The surface this binder covers is an exposed strand of the target, with a glycine-rich turn at one end and arginines alongside. The target is identified only as a secreted protein, and the sequence may be one domain of it.

Target sequence: MGTGMRWRTATAAVTTTLAGTLGLGLMAPVAHAAGHGPCYDGRCKTTVSRPTSIKVDSHRFGFGKLRITHISSRSVKMSATTTGGARLSGSTSPGGTVRLNNLRIRVQSVSGHKAKLVLAPAS

Starting minibinder, 86 residues: MKIEFDELDKDSPSYVYAQQYFVMKLTRNKNGTYKVVIRRANDVSPSAGPSLEEVLDQIKRDNPIRPYKPEINGDTLILDIEPLPQ

Co-folded model of the target and the binder:
């Protein structure tokens, strides 16, 4: 069993950061990180509390933004517009999965108006 | 069109797969068979890609399944299926 699958959390920091070693290793963010975001490679865990867009690699997935268009305890709706102009859309309830091209989005849970999403490439 | 039954685990209510021309929704029926609903994608020319009849033929060809009462109605294909062993 490898540890080859790494997840990135895109939520605002709700966890306490260890100050010791991180304080000594404090690094300025790399300037080019602003162009991609934590979900760019399609591997991340993120919590969304309102309709929003998540930036992804268009060369890999065929679209550059995953749109979360509606969040409720009954369903999470999402869409993407491909570089060729097609509109992909799908929705599922908590526990279900939507796959848009090569991107899988599992709706892990919904609590109130917050949805925990787990993104992974499909192949 | 290959159906990915393993994407629908015990606790998953549905698996939805959207591609350029079609959206497929896979759910589990109470009797242990599966329901497949395929609908043309929004904002795609009705003549782009295969017809729903061709998609049905691809499903029968590409999957070891027993289909039940397939129905094509407008832009929607609905069928129940039972996976066969292997």
């Amino acid at each position: 069993m490898g540890t080859g699958m790494r997840w990135r959390t895109a939520t605002a920091a709700v966890t306490t950061t260890l100050a010791g070693t991180l304080g000594l290793g404090l690094m300025a963010p790399v300037a080019h990180a602003a162009g991609h975001g934590p979900c760019y490679d399609g591997r991340c865990k993120t919590t969304v509390s309102r309709p929003t867009s998540i930036k992804v690699d268009s060369h890999r997935f065929g679209f550059g933004k995953l749109r979360i268009t509606h969040i409720s305890s009954r369903s999470v709706k999402m869409s993407a517009t491909t570089t060729g102009g097609a509109r992909l859309s799908g929705s599922t309830s908590p526990g279900g999965t939507v796959r848009l091209n090569n991107l899988r989005i599992r709706v892990q849970s919904v609590s109130g108006h917050k949805a925990k999403l787990v993104l992974a490439p499909a192949s | 069109m290959k159906i990915e039954f393993d994407e629908l685990d015990k606790d998953s209510p549905s698996y939805v797969y959207a591609q350029q021309y079609f959206v497929m929704k896979l759910t589990r029926n109470k009797n242990g068979t599966y329901k497949v609903v395929i609908r043309r994608a929004n904002d795609v020319s009705p003549s782009a890609g295969p017809s729903l009849e061709e998609v049905l033929d691809q499903i029968k060809r590409d999957n070891p399944i027993r289909p039940y009462k397939p129905e094509i109605n407008g832009d929607t294909l609905i069928l129940d299926i039972e996976p066969l062993p292997q």

All structures and outcomes here are computed, and none has been tested by experiment.

The binder's first strand pairs with the target's: binder Ser14, Val16 and Ala18 make backbone hydrogen bonds along target Thr97, Arg99 and Asn101, while binder Tyr15 and Tyr17 lie against that stretch. Binder Ser12 and Pro13 meet the turn, and binder Glu4 and Glu7 form salt bridges with target Arg99 and Arg104, respectively. Each candidate makes substitutions in the running best binder, initially the starting design.

## Candidate 1

Could S12H/S14Y weaken the interaction with the target?

Prediction: Yes, it likely weakens it greatly.

Binder Ser12 originally hydrogen-bonds to the backbone of target Gly95, and binder Ser14 to target Thr92. With rings replacing both small side chains, the binder cannot be placed reliably, and neither substitution can be blamed alone.

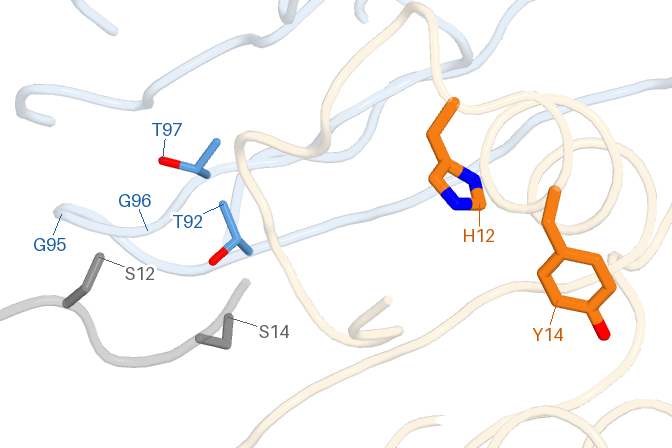
S12H/S14Y is laid onto the earlier pose, with old side chains gray, new ones orange, and target Thr92, Gly95, Gly96 and Thr97 blue. Only one of the repeated predictions is pictured each time, with dashes for its possible hydrogen bonds; the text counts only contacts that most of the models share.

## Candidate 2

What is the expected affinity change for S12H/Y68K?

Prediction: A large decrease.

Histidine again replaces the serine at the target's turn, while binder Tyr68 has no steady target contact to lose. The resulting pose is uncertain, so contacts cannot tell us the cause.

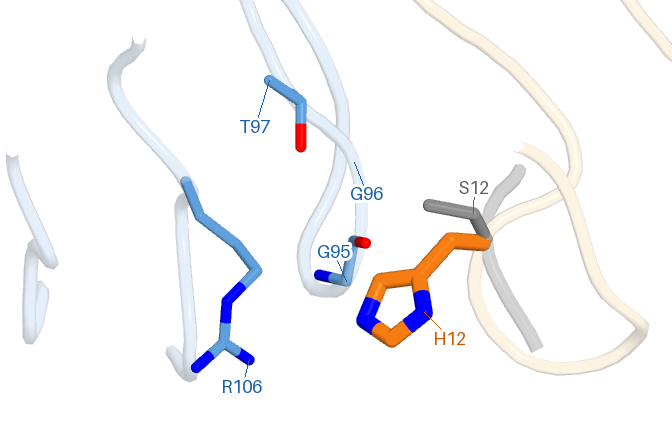
S12H is overlaid on the earlier pose near target Gly95, Gly96, Thr97 and Arg106.

## Candidate 3

Would ordering E4G/Y15F/Q19M give me a better binder than I have now?

Prediction: No, a worse binder is expected.

Glycine removes binder Glu4's salt bridge to target Arg99, and binder Pro13 loses much of its packing against the turn. Binder Phe15 keeps the tyrosine's contacts, and binder Met19 only grazes target Leu88. The lost charge pair and packing are plausible causes.

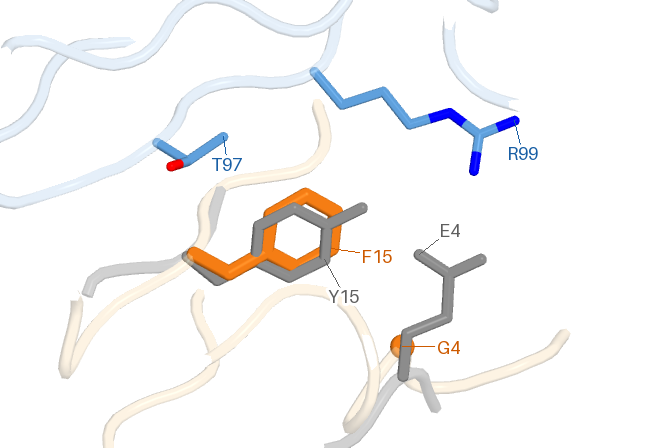
E4G and Y15F appear with target Thr97 and Arg99.

## Candidate 4

I need a binder at least as good as the running best. Does P13A/Y15F/D43L clear that bar?

Prediction: No, it falls far short.

Binder Pro13 normally rests against target Ser93 through Gly96, binder Tyr15 covers target Thr97 and Arg99, and binder Asp43 brushes target Arg87. No dependable pose emerges. Proline restricts the backbone, so losing it may loosen the loop, but that change is not isolated.

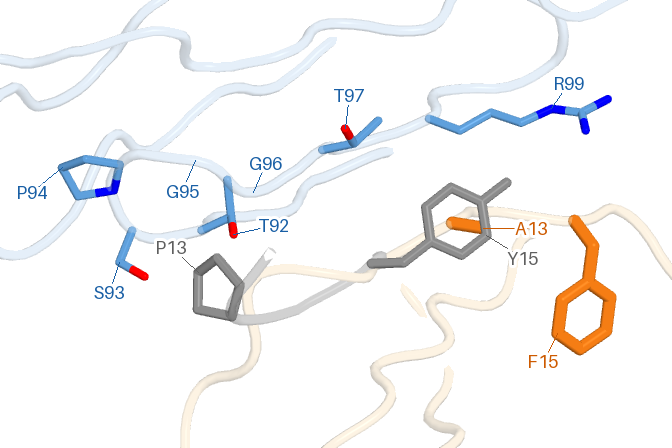
P13A and Y15F are laid onto the earlier pose beside target Thr92 through Thr97 and Arg99.

## Candidate 5

Would you kindly tell me whether Y15Q/V16H/D43W binds more tightly or more loosely than the running best?

Prediction: Much more loosely, as modelled.

Polar residues replace binder Tyr15 and Val16, which together cover target Thr97, Val98 and Arg99, and tryptophan replaces the binder's peripheral Asp43. Placement becomes uncertain, perhaps partly because valine suits a strand better than histidine does.

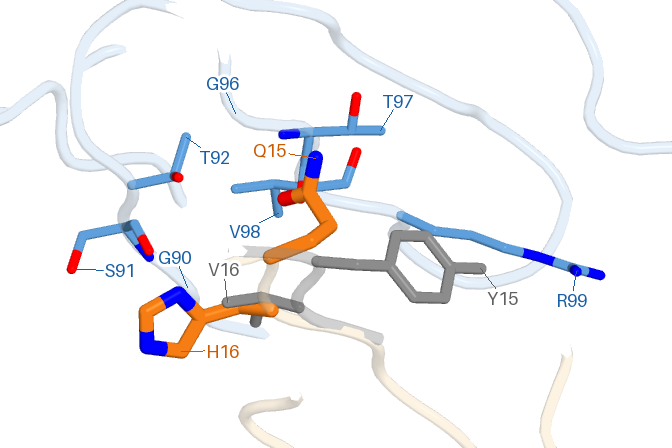
Y15Q and V16H are overlaid on the earlier pose near target Thr92, Thr97, Val98 and Arg99.

## Candidate 6

Could S14Y/N42K weaken the interaction?

Prediction: Yes, it likely weakens it severely.

Tyrosine displaces the binder serine that hydrogen-bonds to target Thr92, and lysine puts a positive charge where binder Asn42 skims target Arg87 and Ser89. Crowding or repulsion is conceivable, but there is no trustworthy pose to check.

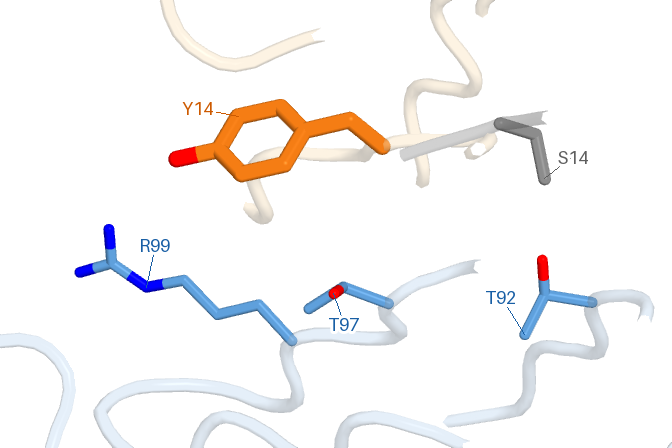
S14Y is laid onto the earlier pose with target Thr92, Thr97 and Arg99.

## Candidate 7

What affinity change is expected for S14N/Y15S/V44L?

Prediction: A large decrease.

Binder Ser14 and Tyr15 both belong to the pairing strand, whereas binder Val44 makes no lasting target contact. Serine cannot cover target Thr97 and Arg99 as a ring does, which may contribute, though the new arrangement is unresolved.

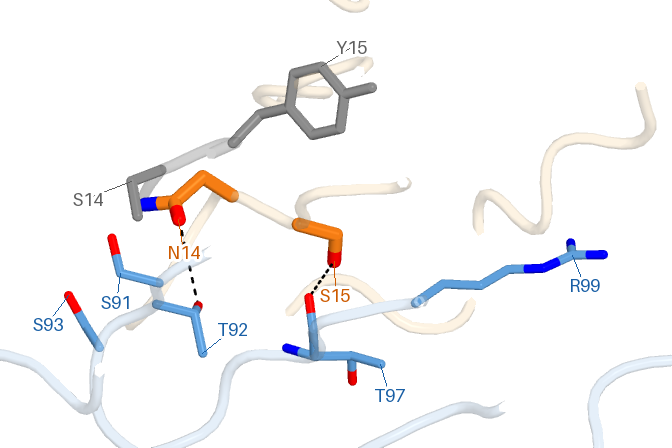
S14N and Y15S appear near target Thr92, Ser93, Thr97 and Arg99.

## Candidate 8

Would ordering S12H/P83K give me a better binder?

Prediction: No, a far worse one is expected.

Of the two original binder residues, only Ser12 engages the target, through the backbone of target Gly95. The candidate finds no convincing position, leaving the drop unexplained.

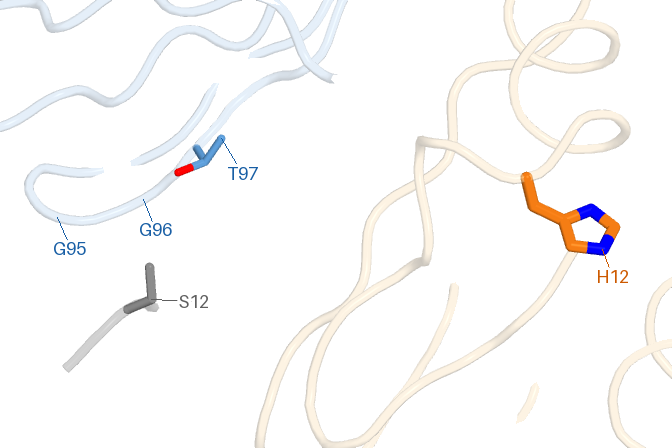
S12H is overlaid on the earlier pose beside target Gly95, Gly96 and Thr97.

## Candidate 9

I need to at least match the running best. Does E7K/A18S/S45V manage that?

Prediction: No, it misses by a wide margin.

Lysine reverses the charge that pairs with target Arg104, and serine adds polarity where binder Ala18 bonds to the target backbone. Binder Ser45 has no stable target contact. Charge repulsion is a reasonable suspect, but the pose is too uncertain to confirm it.

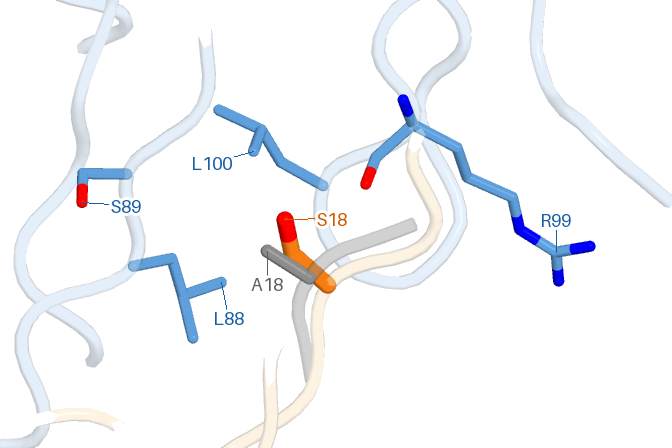
A18S is laid onto the earlier pose among target Leu88, Ser89, Arg99 and Leu100.

## Candidate 10

Could you tell me whether S12H/I78T binds more tightly or more loosely than the running best?

Prediction: Far more loosely, as computed.

Binder Ser12, the partner of target Gly95, changes along with binder Ile78, which has no steady target contact. No reliable pose results. Histidine is a recurring suspect, but it has not been tried alone.

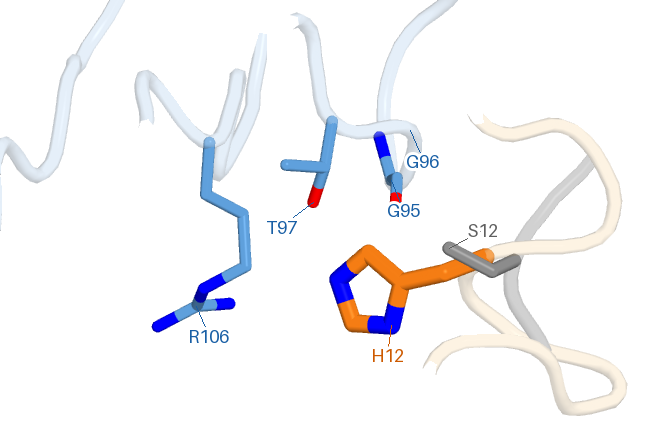
S12H is superimposed on the earlier pose near target Gly95, Gly96, Thr97 and Arg106.

## Candidate 11

Could E7F/A18K weaken the interaction?

Prediction: Yes, it likely weakens it sharply.

Phenylalanine cannot keep binder Glu7's salt bridge with target Arg104. Lysine brings length and charge where binder Ala18 pairs with target Arg99 and Asn101, and may fit poorly by the nearby target leucines. The binder's placement is again doubtful.

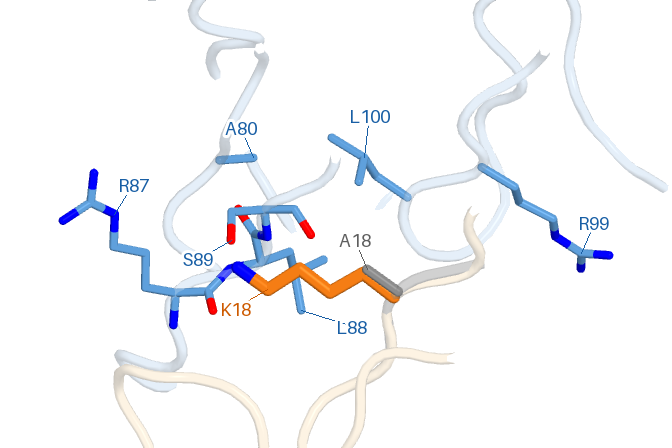
A18K is laid onto the earlier pose near target Arg87, Leu88, Arg99 and Leu100.

## Candidate 12

What is the expected affinity change for D9S/S12H/Q19N?

Prediction: An increase, making this the running best.

Binder His12 trades the serine's bond to target Gly95 for hydrogen bonds with target Ser93, and nestles against target Ser93, Gly95 and Gly96. Binder Pro13 gives up much of its packing there. Binder Ser9 now grazes target Gly95 and Arg106, while binder Asn19 keeps the glutamine's light contacts.

Histidine can therefore suit the turn. Its earlier failures suggest that it depends on its companions, perhaps the nearby D9S.

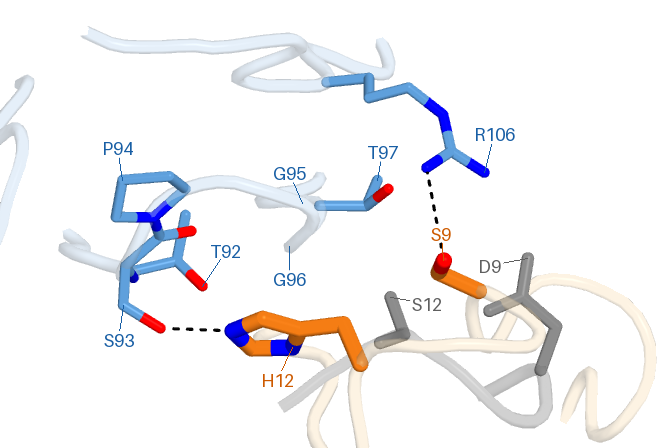
D9S and S12H appear with target Thr92 through Thr97 and Arg106.

## Candidate 13

Would ordering E7L/S14Y/Y68K give me a better binder than I have now?

Prediction: Yes, a better binder is expected, and all three substitutions carry forward.

Binder Leu7 loses the salt bridge but still lies against target Arg104 and also reaches target Thr97, whose methyl group suits a nonpolar neighbour. Binder Tyr14 touches the target only lightly, and binder Lys68 makes no steady contact. Packing is lost between binder Tyr15 and target Arg99, and between binder Val16 and target Val98.

Binder Ser14 has already lost its hydrogen bonds in candidate 12, which may explain why tyrosine is now tolerated.

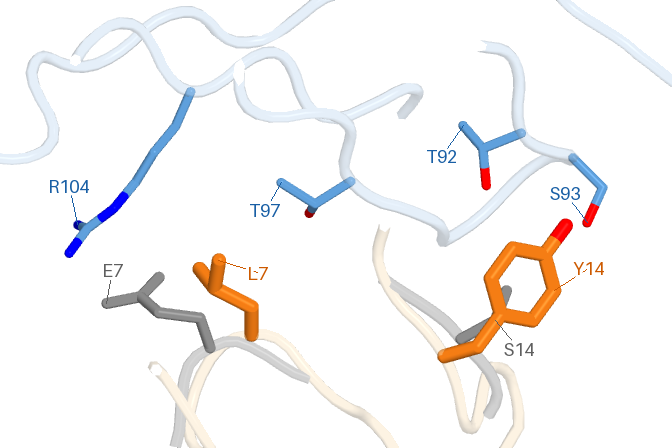
E7L and S14Y appear with target Thr92, Ser93, Thr97 and Arg104.

## Candidate 14

I need something at least as good as the running best. Does L7Y/A18F/N19W qualify?

Prediction: No, it falls far short.

Large rings replace binder Leu7 against target Thr97 and Arg104, binder Ala18 in the paired strand, and binder Asn19 at the fringe. No credible pose remains. Every replacement of Ala18 so far fares badly, suggesting limited room, though each has companions.

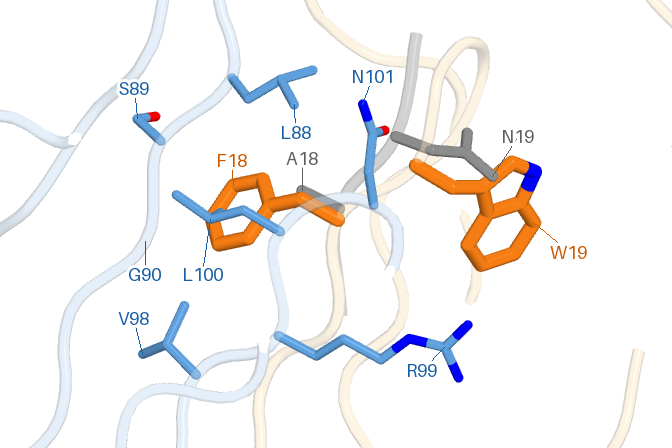
A18F and N19W are overlaid on the earlier pose near target Leu88, Arg99, Leu100 and Asn101.

## Candidate 15

Would you please tell me whether S9Y/H12F/Q20H binds more tightly or more loosely than the running best?

Prediction: Much more loosely, as modelled.

Binder Phe12 keeps histidine's packing on the turn but cannot make its hydrogen bonds to target Thr92 and Ser93. Binder Tyr9 loses a faint contact with target Gly95, and binder His20 settles against target Ala86. The missing hydrogen bonds are a likely, though unisolated, cause.

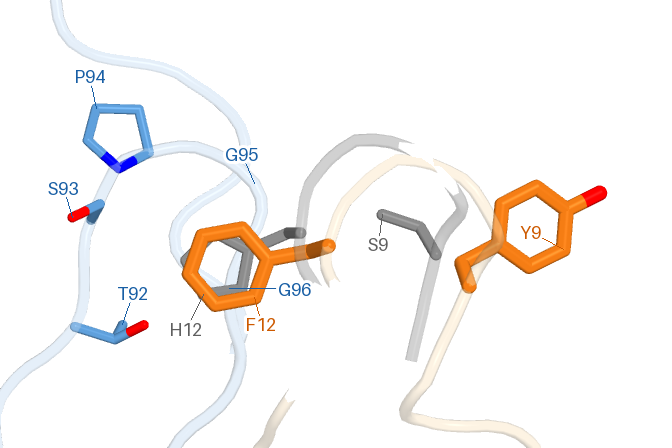
S9Y and H12F appear beside target Thr92 through Gly96.

## Candidate 16

Could N29Q/P83K weaken the interaction?

Prediction: Unlikely; it is expected to strengthen it, and both substitutions are kept.

Neither binder position touches the target consistently, before or after, so the contacts do not explain the gain.

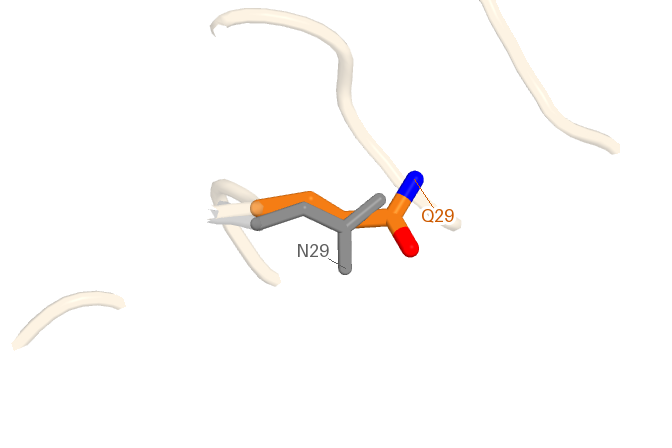
N29Q is shown, with no target residue close enough to draw.

## What this target wants

Candidate 16 is the overall best, predicted to be far better than the start, with a confidently modelled interface. It carries E7L/D9S/S12H/S14Y/Q19N/N29Q/Y68K/P83K.

Final sequence: MKIEFDLLSKDHPYYVYANQYFVMKLTRQKNGTYKVVIRRANDVSPSAGPSLEEVLDQIKRDNPIRPKKPEINGDTLILDIEKLPQ

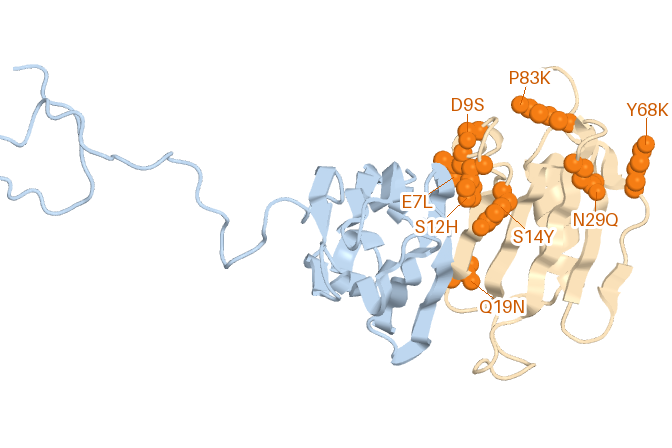
The whole final complex shows the target in pale blue and the binder in pale orange, with side chains that differ from the start as orange spheres.

The predictions favor a binder strand whose Val16 and Ala18 pair with the backbone of target Thr97, Arg99 and Asn101, with aromatic side chains at binder positions 15 and 17 covering that stretch. At binder position 12 they favor, in the right surroundings, a histidine that both covers the turn and hydrogen-bonds to target Thr92 and Ser93. They also favor an acid at binder position 4 for target Arg99 and Arg104, and a leucine at binder position 7 against target Thr97 and Arg104.

They argue against enlarging binder Ala18, making binder positions 15 and 16 more polar, removing the acid at position 4, or giving position 12 a ring that cannot hydrogen-bond. Because the substitutions always come in groups, these preferences are inferences, and the same side chain can fare very differently with different partners.